# Designing a minibinder along a strand of an AsnC/Lrp domain

The surface covered by this binder consisted of an exposed β-strand and the flank of a neighbouring helix, where hydrophobic and charged side chains lay together. It belonged to a bacterial transcription regulator AsnC/Lrp ligand binding domain-containing protein. Every structure and outcome described here reflects a computer prediction of the interface, with nothing measured at the bench.

Target sequence: MAVAAYLLINTANGMEEKVVKSLRKIKGVQHAHVVTGLHDVICFVSGKDLNAVKKIIMNGIRGVKGIQRTVTCFALDVSM

Starting minibinder, 73 residues: SEIKEMSVEDFVKLVKEMRKKGEVAKVIIIIEEDENGEGNAYVILIDKDGKISYYKFKSAEEAEELLELLEKL

The two are predicted to dock like this:
Amino acid sequence: MAVAAYLLINTANGMEEKVVKSLRKIKGVQHAHVVTGLHDVICFVSGKDLNAVKKIIMNGIRGVKGIQRTVTCFALDVSM
Amino acid sequence: SEIKEMSVEDFVKLVKEMRKKGEVAKVIIIIEEDENGEGNAYVILIDKDGKISYYKFKSAEEAEELLELLEKL
Repeated sequence: MAVAAYLLINTANGMEEKVVKSLRKIKGVQHAHVVTGLHDVICFVSGKDLNAVKKIIMNGIRGVKGIQRTVTCFALDVSM
Repeated sequence: SEIKEMSVEDFVKLVKEMRKKGEVAKVIIIIEEDENGEGNAYVILIDKDGKISYYKFKSAEEAEELLELLEKL
């Protein structure tokens, strides 16, 4: 079914707004914002299945200049 | 809260057994990556009552394998 992930991102100093603008151009990125706290940017991605979300991350998000670290959180409903 | 370690195969087996008993609801997979793609992977197992168990895996590759196996359940 549909798959979603949250990405918590640290950027190079001063790159926060550039990273958000780049993320918002990627098909499948639903939201991207500069945030306060331990991370600089939060990003929400979704797709029809896991492969779709993996491609958004691998082919889109990893190509964004200025990203230094990511924490990617997948939540899977594994009940019946 | 203690972080547990087990193989991908054993974790999938645990989830399958819990599903048979109606005991599992959600798995959260957390992948940390630096610029080189290196980092830790963690898994949060949430049962039907909301009780949380924590697991650590050796690599992003193990977490990706786990994602694929669990999606197919």

The binder's second strand and the following loop, Ala25 to Glu35, paired backbone to backbone with the target from Val78 back to Gln68. Its first helix covered target Val78 and Met80, while its second met target Leu50, Lys54, Phe74 and Leu76. Below, target residues are always marked as such, and all others belong to the binder.

## Round 1: Glu64Trp

Glu64, in the second helix, only grazed target Arg62. With tryptophan in its place, predicted affinity increased, and the mutation was kept. Trp64 lay against target Lys54, Ile57, Met58 and Phe74, and Ile31 also reached that phenylalanine, although Glu32 lost its packing with target Val71. The broad indole ring probably covered a hydrophobic patch between the target's helix and strand that glutamate had left exposed.

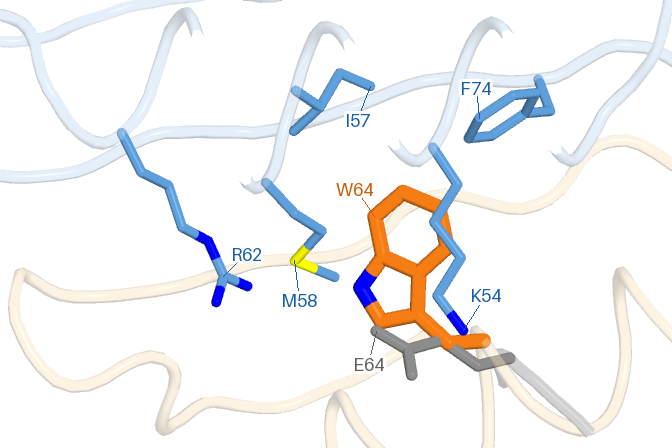
Glu64Trp is shown with the old side chain in gray, the new one in orange, and target Lys54, Ile57, Met58, Arg62 and Phe74 in blue. In every panel, a dashed line is a polar contact in that particular model; some don't hold up in repeat predictions, and the text doesn't count them.

## Round 2: Val27Trp/Ile30Gln

Both mutations fell on the pairing strand. Val27 had bonded to the backbone of target Leu76 and touched target Val78, while Ile30 rested on target Cys73. The pair scored far below the best design so far. No reliable binding arrangement emerged, so the idea that the bulky tryptophan disrupted strand pairing remained a guess.

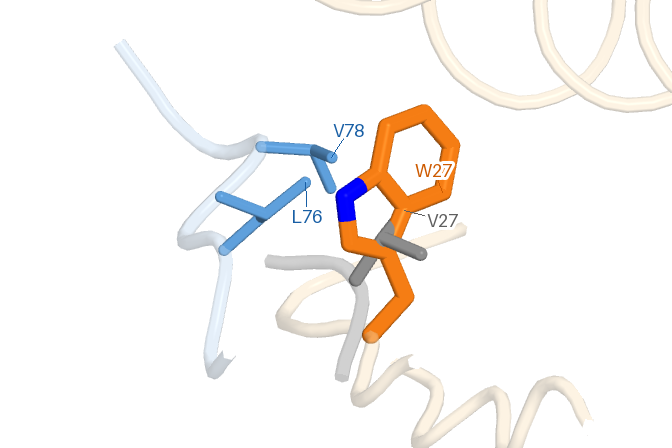
Val27Trp is shown beside target Leu76 and Val78.

## Round 3: Asp34Thr

In the loop after the strand, Asp34 made only glancing contact with target Gln68 and Arg69. Threonine was computed to be unfavorable. It brushed the same residues just as lightly, so the contacts did not explain the result.

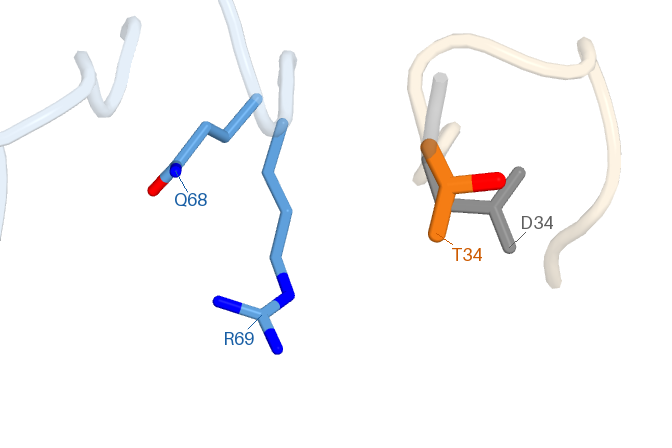
Asp34Thr appears with target Gln68 and Arg69.

## Round 4: Ile30His

Ile30, lying against target Cys73, was now changed alone. Predicted affinity was essentially unchanged, and isoleucine stayed. Histidine kept that contact and added target Val71, suggesting that extra contact at this spot was worth little.

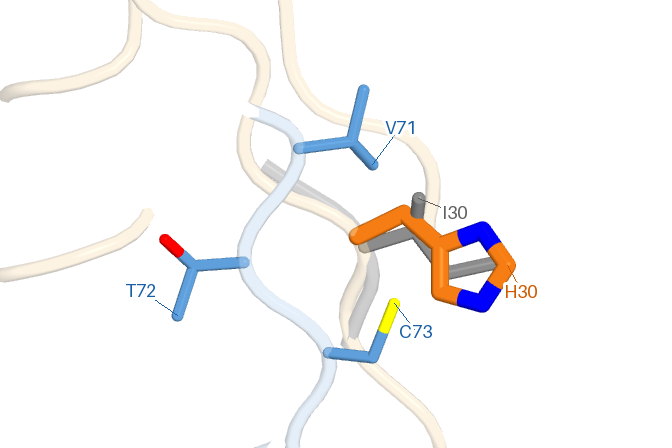
Ile30His is drawn with target Val71, Thr72 and Cys73.

## Round 5: Arg19Phe/Glu71Met

Arg19, in the first helix, had touched target Val78 and Met80 and hydrogen-bonded to the valine's backbone. Glu71, in the second, had both touched target Leu50 and bonded to its backbone. The double mutant was expected to be a weaker binder. Phe19 retained only target Val78, and Met71 met target Leu50 and Leu76. Losing the hydrogen bonds, along with some packing by Val27 and Ile31, may have outweighed the new hydrophobic contact.

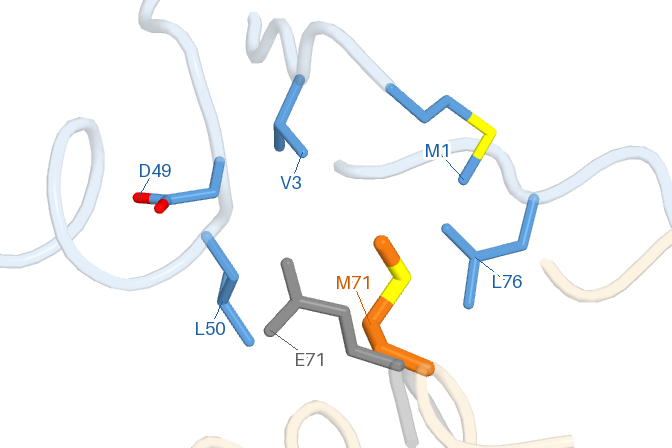
Glu71Met is shown among target Met1, Val3, Asp49, Leu50 and Leu76.

## Round 6: Arg19Ser/Glu33Tyr

Arg19, over target Val78 and Met80, was replaced together with Glu33, a strand residue salt-bridged to target Arg62. Predicted affinity decreased sharply. Tyr33 kept the backbone bond to target Thr70 and leaned on target Met58 and Arg62. Ser19 engaged only target Met80, while Val24 and Ala25 lost their hold on target Val78. Fraying at that end of the paired strands was a plausible cause, though neither mutation was isolated.

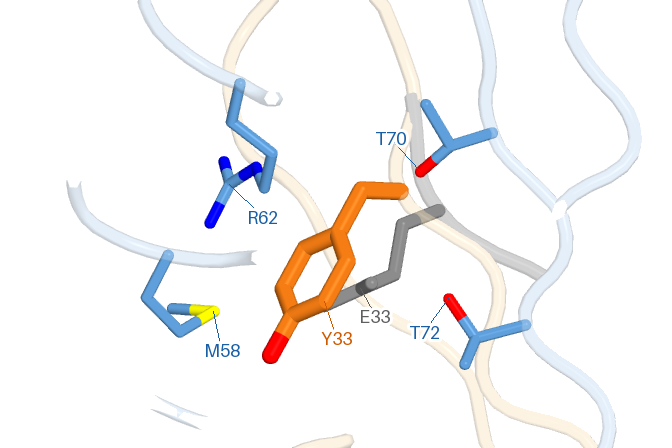
Glu33Tyr appears with target Met58, Arg62, Thr70 and Thr72.

## Round 7: Glu33Gln

This mutation removed the charge that paired with target Arg62 while preserving the side chain's size. It scored about level with the best design so far and was not kept. Gln33 still touched the arginine and bonded to the backbone of target Thr70, and the Asp34 backbone gained a hydrogen bond to target Arg62. The salt bridge therefore seemed replaceable.

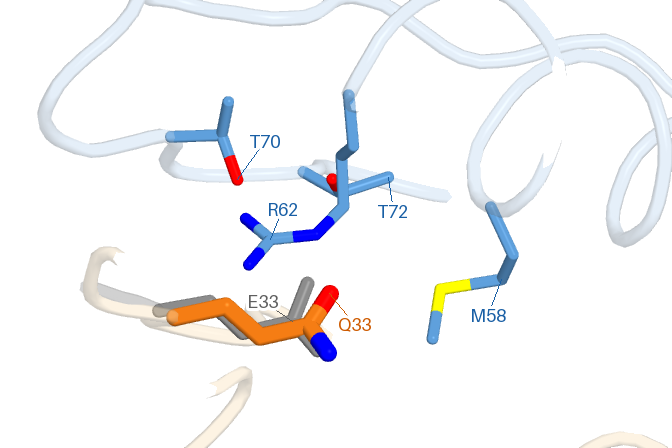
Glu33Gln is drawn beside target Met58, Arg62, Thr70 and Thr72.

## Round 8: Ile31Thr/Glu32Gln

On the strand, Ile31 had paired with target Thr72 and touched target Phe74, whereas Glu32 merely skimmed target Arg69, Thr70 and Val71. Predicted affinity was lower for this pair. Thr31 preserved the backbone bond but lost the phenylalanine, and Gln32 stayed peripheral. A smaller, more polar residue may have suited position 31 poorly, or removing a negative charge near target Arg69 may have mattered.

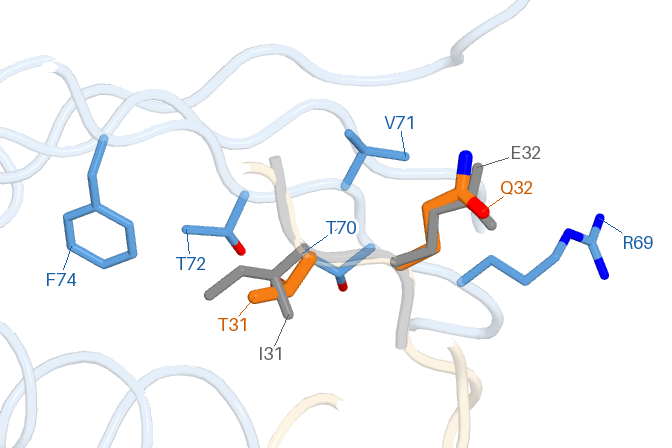
Ile31Thr/Glu32Gln is shown with target Arg69, Thr70, Val71, Thr72 and Phe74.

## Round 9: Ile31Arg/Leu67Pro

Both original residues touched target Phe74, and Leu67, in the second helix, also met target Leu50 and Leu76. The combination was computed to be strongly unfavorable, and the binder could not be placed with confidence. Proline, which lacks a backbone amide hydrogen, may have broken the helix, while arginine would have brought charge to a hydrophobic surface.

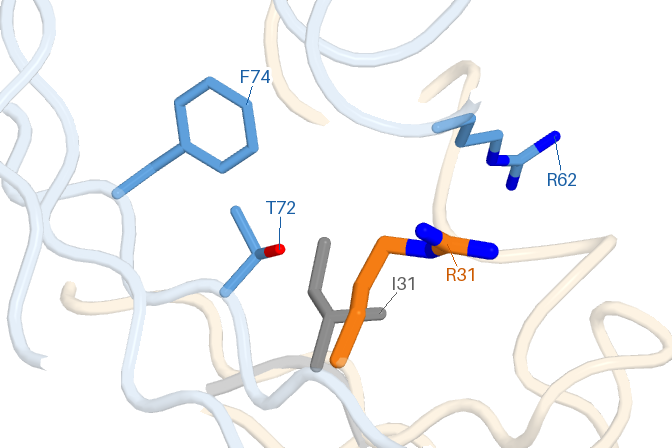
Ile31Arg appears with target Arg62, Thr72 and Phe74.

## Round 10: Ile29Val/Glu68Asp

Each side chain was shortened by a carbon. Ile29 had paired with the backbone of target Phe74, and Glu68, in the second helix, had formed a salt bridge with target Lys54. This variant scored above the best design so far and replaced it. Both interactions survived, but Ile31 and Leu70 lost packing, and Glu71 came near the like charge of target Asp49. These contacts offered no clear reason for the gain.

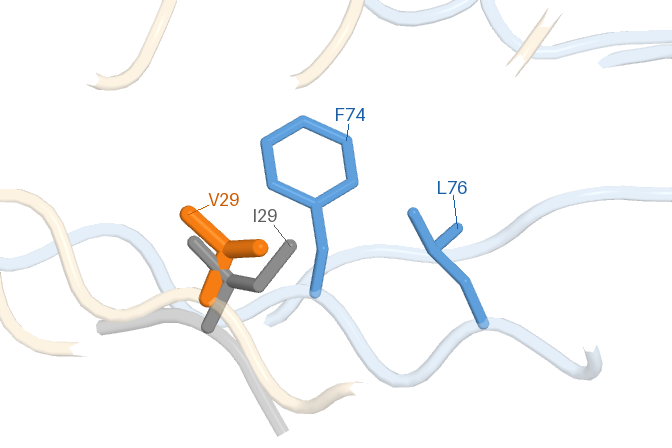
Ile29Val is drawn next to target Phe74 and Leu76.

## Round 11: Val24Pro/Glu71Tyr

Val24, in the loop before the strand, had touched target Val78, and Glu71 sat on target Leu50, close to target Asp49. Predicted affinity was higher, and both mutations were carried forward. Tyr71 spread across target Val3, Leu50 and Leu76, while Pro24 made only faint contact. Val15 and Leu70 regained packing, although Ile28 and Trp64 lost some and Arg19 lost its hydrogen bond. Exchanging a repelled charge for an aromatic ring probably helped, but proline may also have contributed by stiffening the loop.

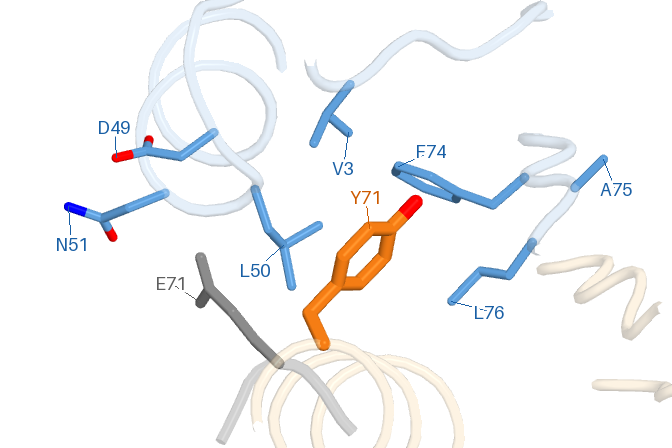
Glu71Tyr is shown among target residues including Val3, Asp49, Leu50 and Leu76.

## Round 12: Leu67Tyr

By this stage Leu67 rested only on target Phe74. Tyrosine gave a design expected to be a much weaker binder. The ring additionally reached target Val3, Leu50 and Leu76, yet Tyr71 lost target Leu50 and Asp68 lost its bridge to target Lys54. The larger residue seemed to crowd its neighbours, a reminder that touching more of the target need not improve the fit.

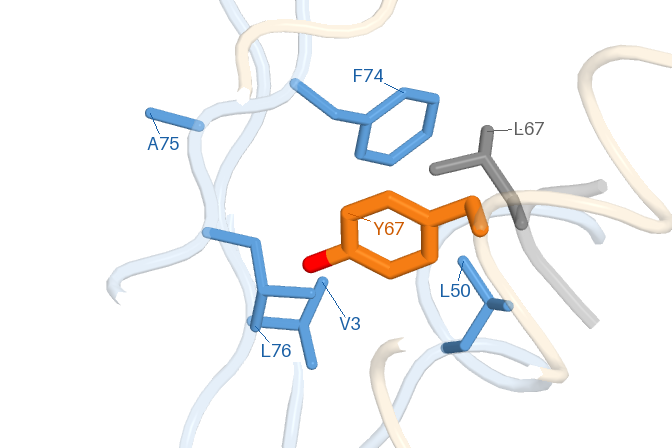
Leu67Tyr appears with target Val3, Leu50, Phe74, Ala75 and Leu76.

## Round 13: Val29Met

Val29 held the middle of the strand through its backbone bond to target Phe74. With methionine, predicted affinity decreased greatly. That bond remained, but Glu32 lost a salt bridge it had acquired with target Arg69, Leu70 left target Leu76, and Tyr71 left target Val3. Other contacts formed along the second helix, suggesting that the long side chain had shifted it. Methionine also lacks the strand-favoring β-branch of valine and isoleucine.

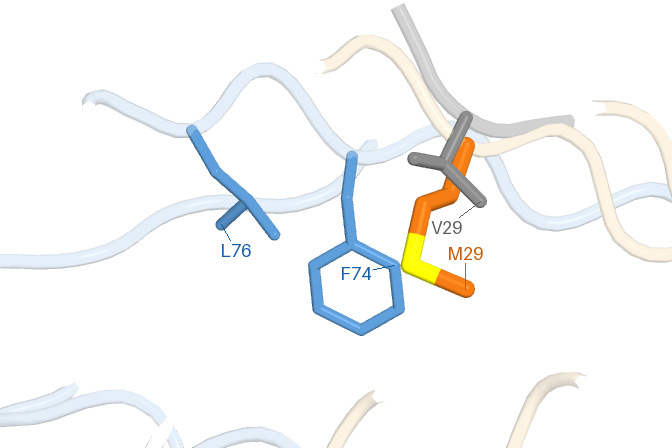
Val29Met is shown beside target Phe74 and Leu76.

## Round 14: Ala25Pro/Glu61Lys

Ala25 began the strand with a backbone bond to target Val78, while Glu61, in the second helix, had no lasting target contact. Together the mutations were computed to be unfavorable. Pro25 touched that valine without bonding to it, Val27 lost its packing there, and Lys61 remained uninvolved. Proline's inability to donate a backbone hydrogen bond was the likelier explanation.

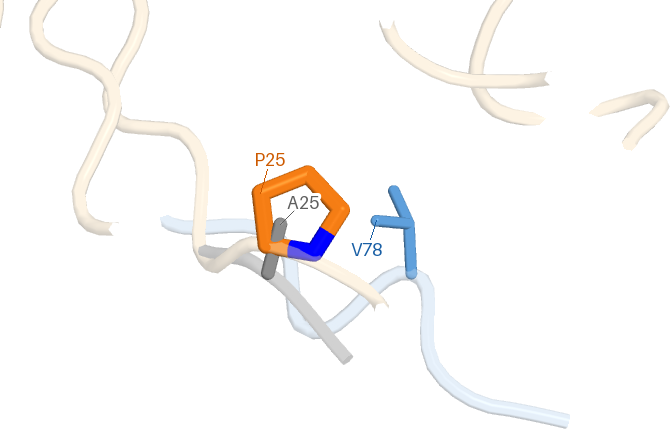
Ala25Pro is drawn with target Val78.

## Round 15: Ile30Asn

A small polar residue replaced Ile30 over target Cys73. Predicted affinity held about steady, and isoleucine was again retained. Asn30 only brushed target Val71, Thr72 and Cys73. Taken with the histidine result, this suggested that the side chain here contributed little.

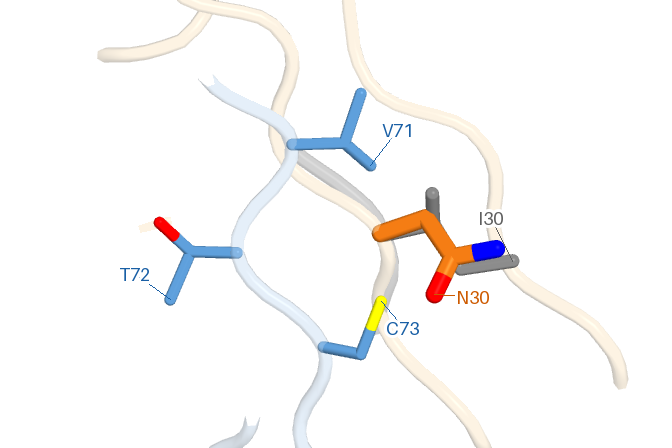
Ile30Asn appears alongside target Val71, Thr72 and Cys73.

## Round 16: Lys26Ile/Tyr71Leu

Lys26, on the strand, had lain against target Asp77, and Tyr71 had covered target Val3, Leu50 and Leu76. The variant scored below the best design so far. Ile26 left the aspartate, Leu71 failed to reach target Val3, and Asp68 lost its salt bridge. Either the shorter reach at position 71 or poorer charge pairing could have been responsible.

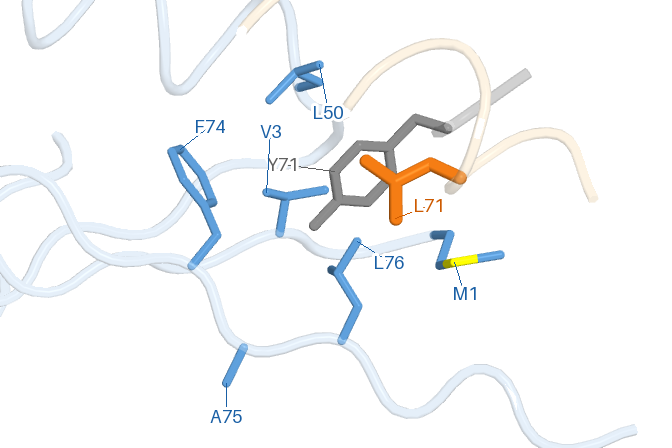
Tyr71Leu is shown among target residues including Val3, Leu50, Phe74 and Leu76.

## Round 17: Arg19Tyr/Trp64Asp

Arg19 had rested on target Val78 and Met80, and Trp64 on target Lys54, Met58 and Phe74. Predicted affinity was far lower after the exchange. Tyr19 met target Val78 and Ser79, while Asp64 formed a salt bridge with target Lys54 but gave up the hydrophobic packing. Given round 1, uncovering that patch probably explained much of the loss, although Tyr19 may have added to it.

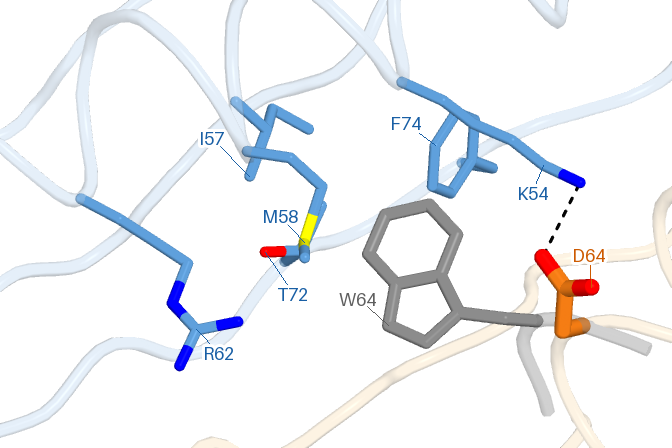
Trp64Asp is drawn with target residues including Lys54, Ile57, Met58 and Phe74.

## The final design and what the target wants

The best design overall came from round 11 and carried Val24Pro/Ile29Val/Glu64Trp/Glu68Asp/Glu71Tyr. Its predicted affinity was far higher than that of the start, and its interface was modelled with confidence.

Final sequence: SEIKEMSVEDFVKLVKEMRKKGEPAKVIVIIEEDENGEGNAYVILIDKDGKISYYKFKSAEEAWELLDLLYKL

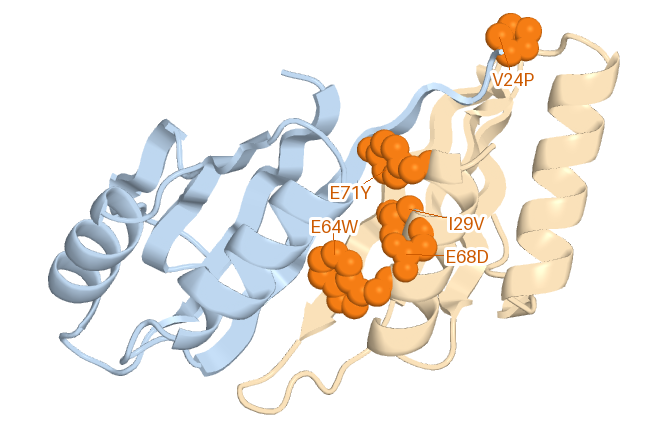
The final complex is shown with the target in pale blue, the binder in pale orange, and side chains that differ from the start as orange spheres.

The predictions favored a binder that paired with the target's exposed strand through the backbones of positions 25, 27, 29, 31, 33 and 35. Compact side chains suited this stretch: alanine at 25, valine at 27 and 29, and isoleucine at 31. Position 30 tolerated polar replacements, and position 33 accepted glutamine as readily as glutamate.

In the second helix, the clearest preference was for tryptophan at 64, over target Lys54, Met58 and Phe74. Leucine suited 67, and an acidic residue at 68 paired with target Lys54. Tyrosine at 71 appeared to fit target Val3, Leu50 and Leu76, and arginine at 19 covered target Val78 and Met80, although neither position was ever changed alone.

The predictions argued against methionine at 29, threonine at 34 and tyrosine at 67. With less certainty, because the mutations came in pairs, they also disfavored bulk at 27, polar residues at 31, aspartate at 64, and proline within the pairing strand or second helix.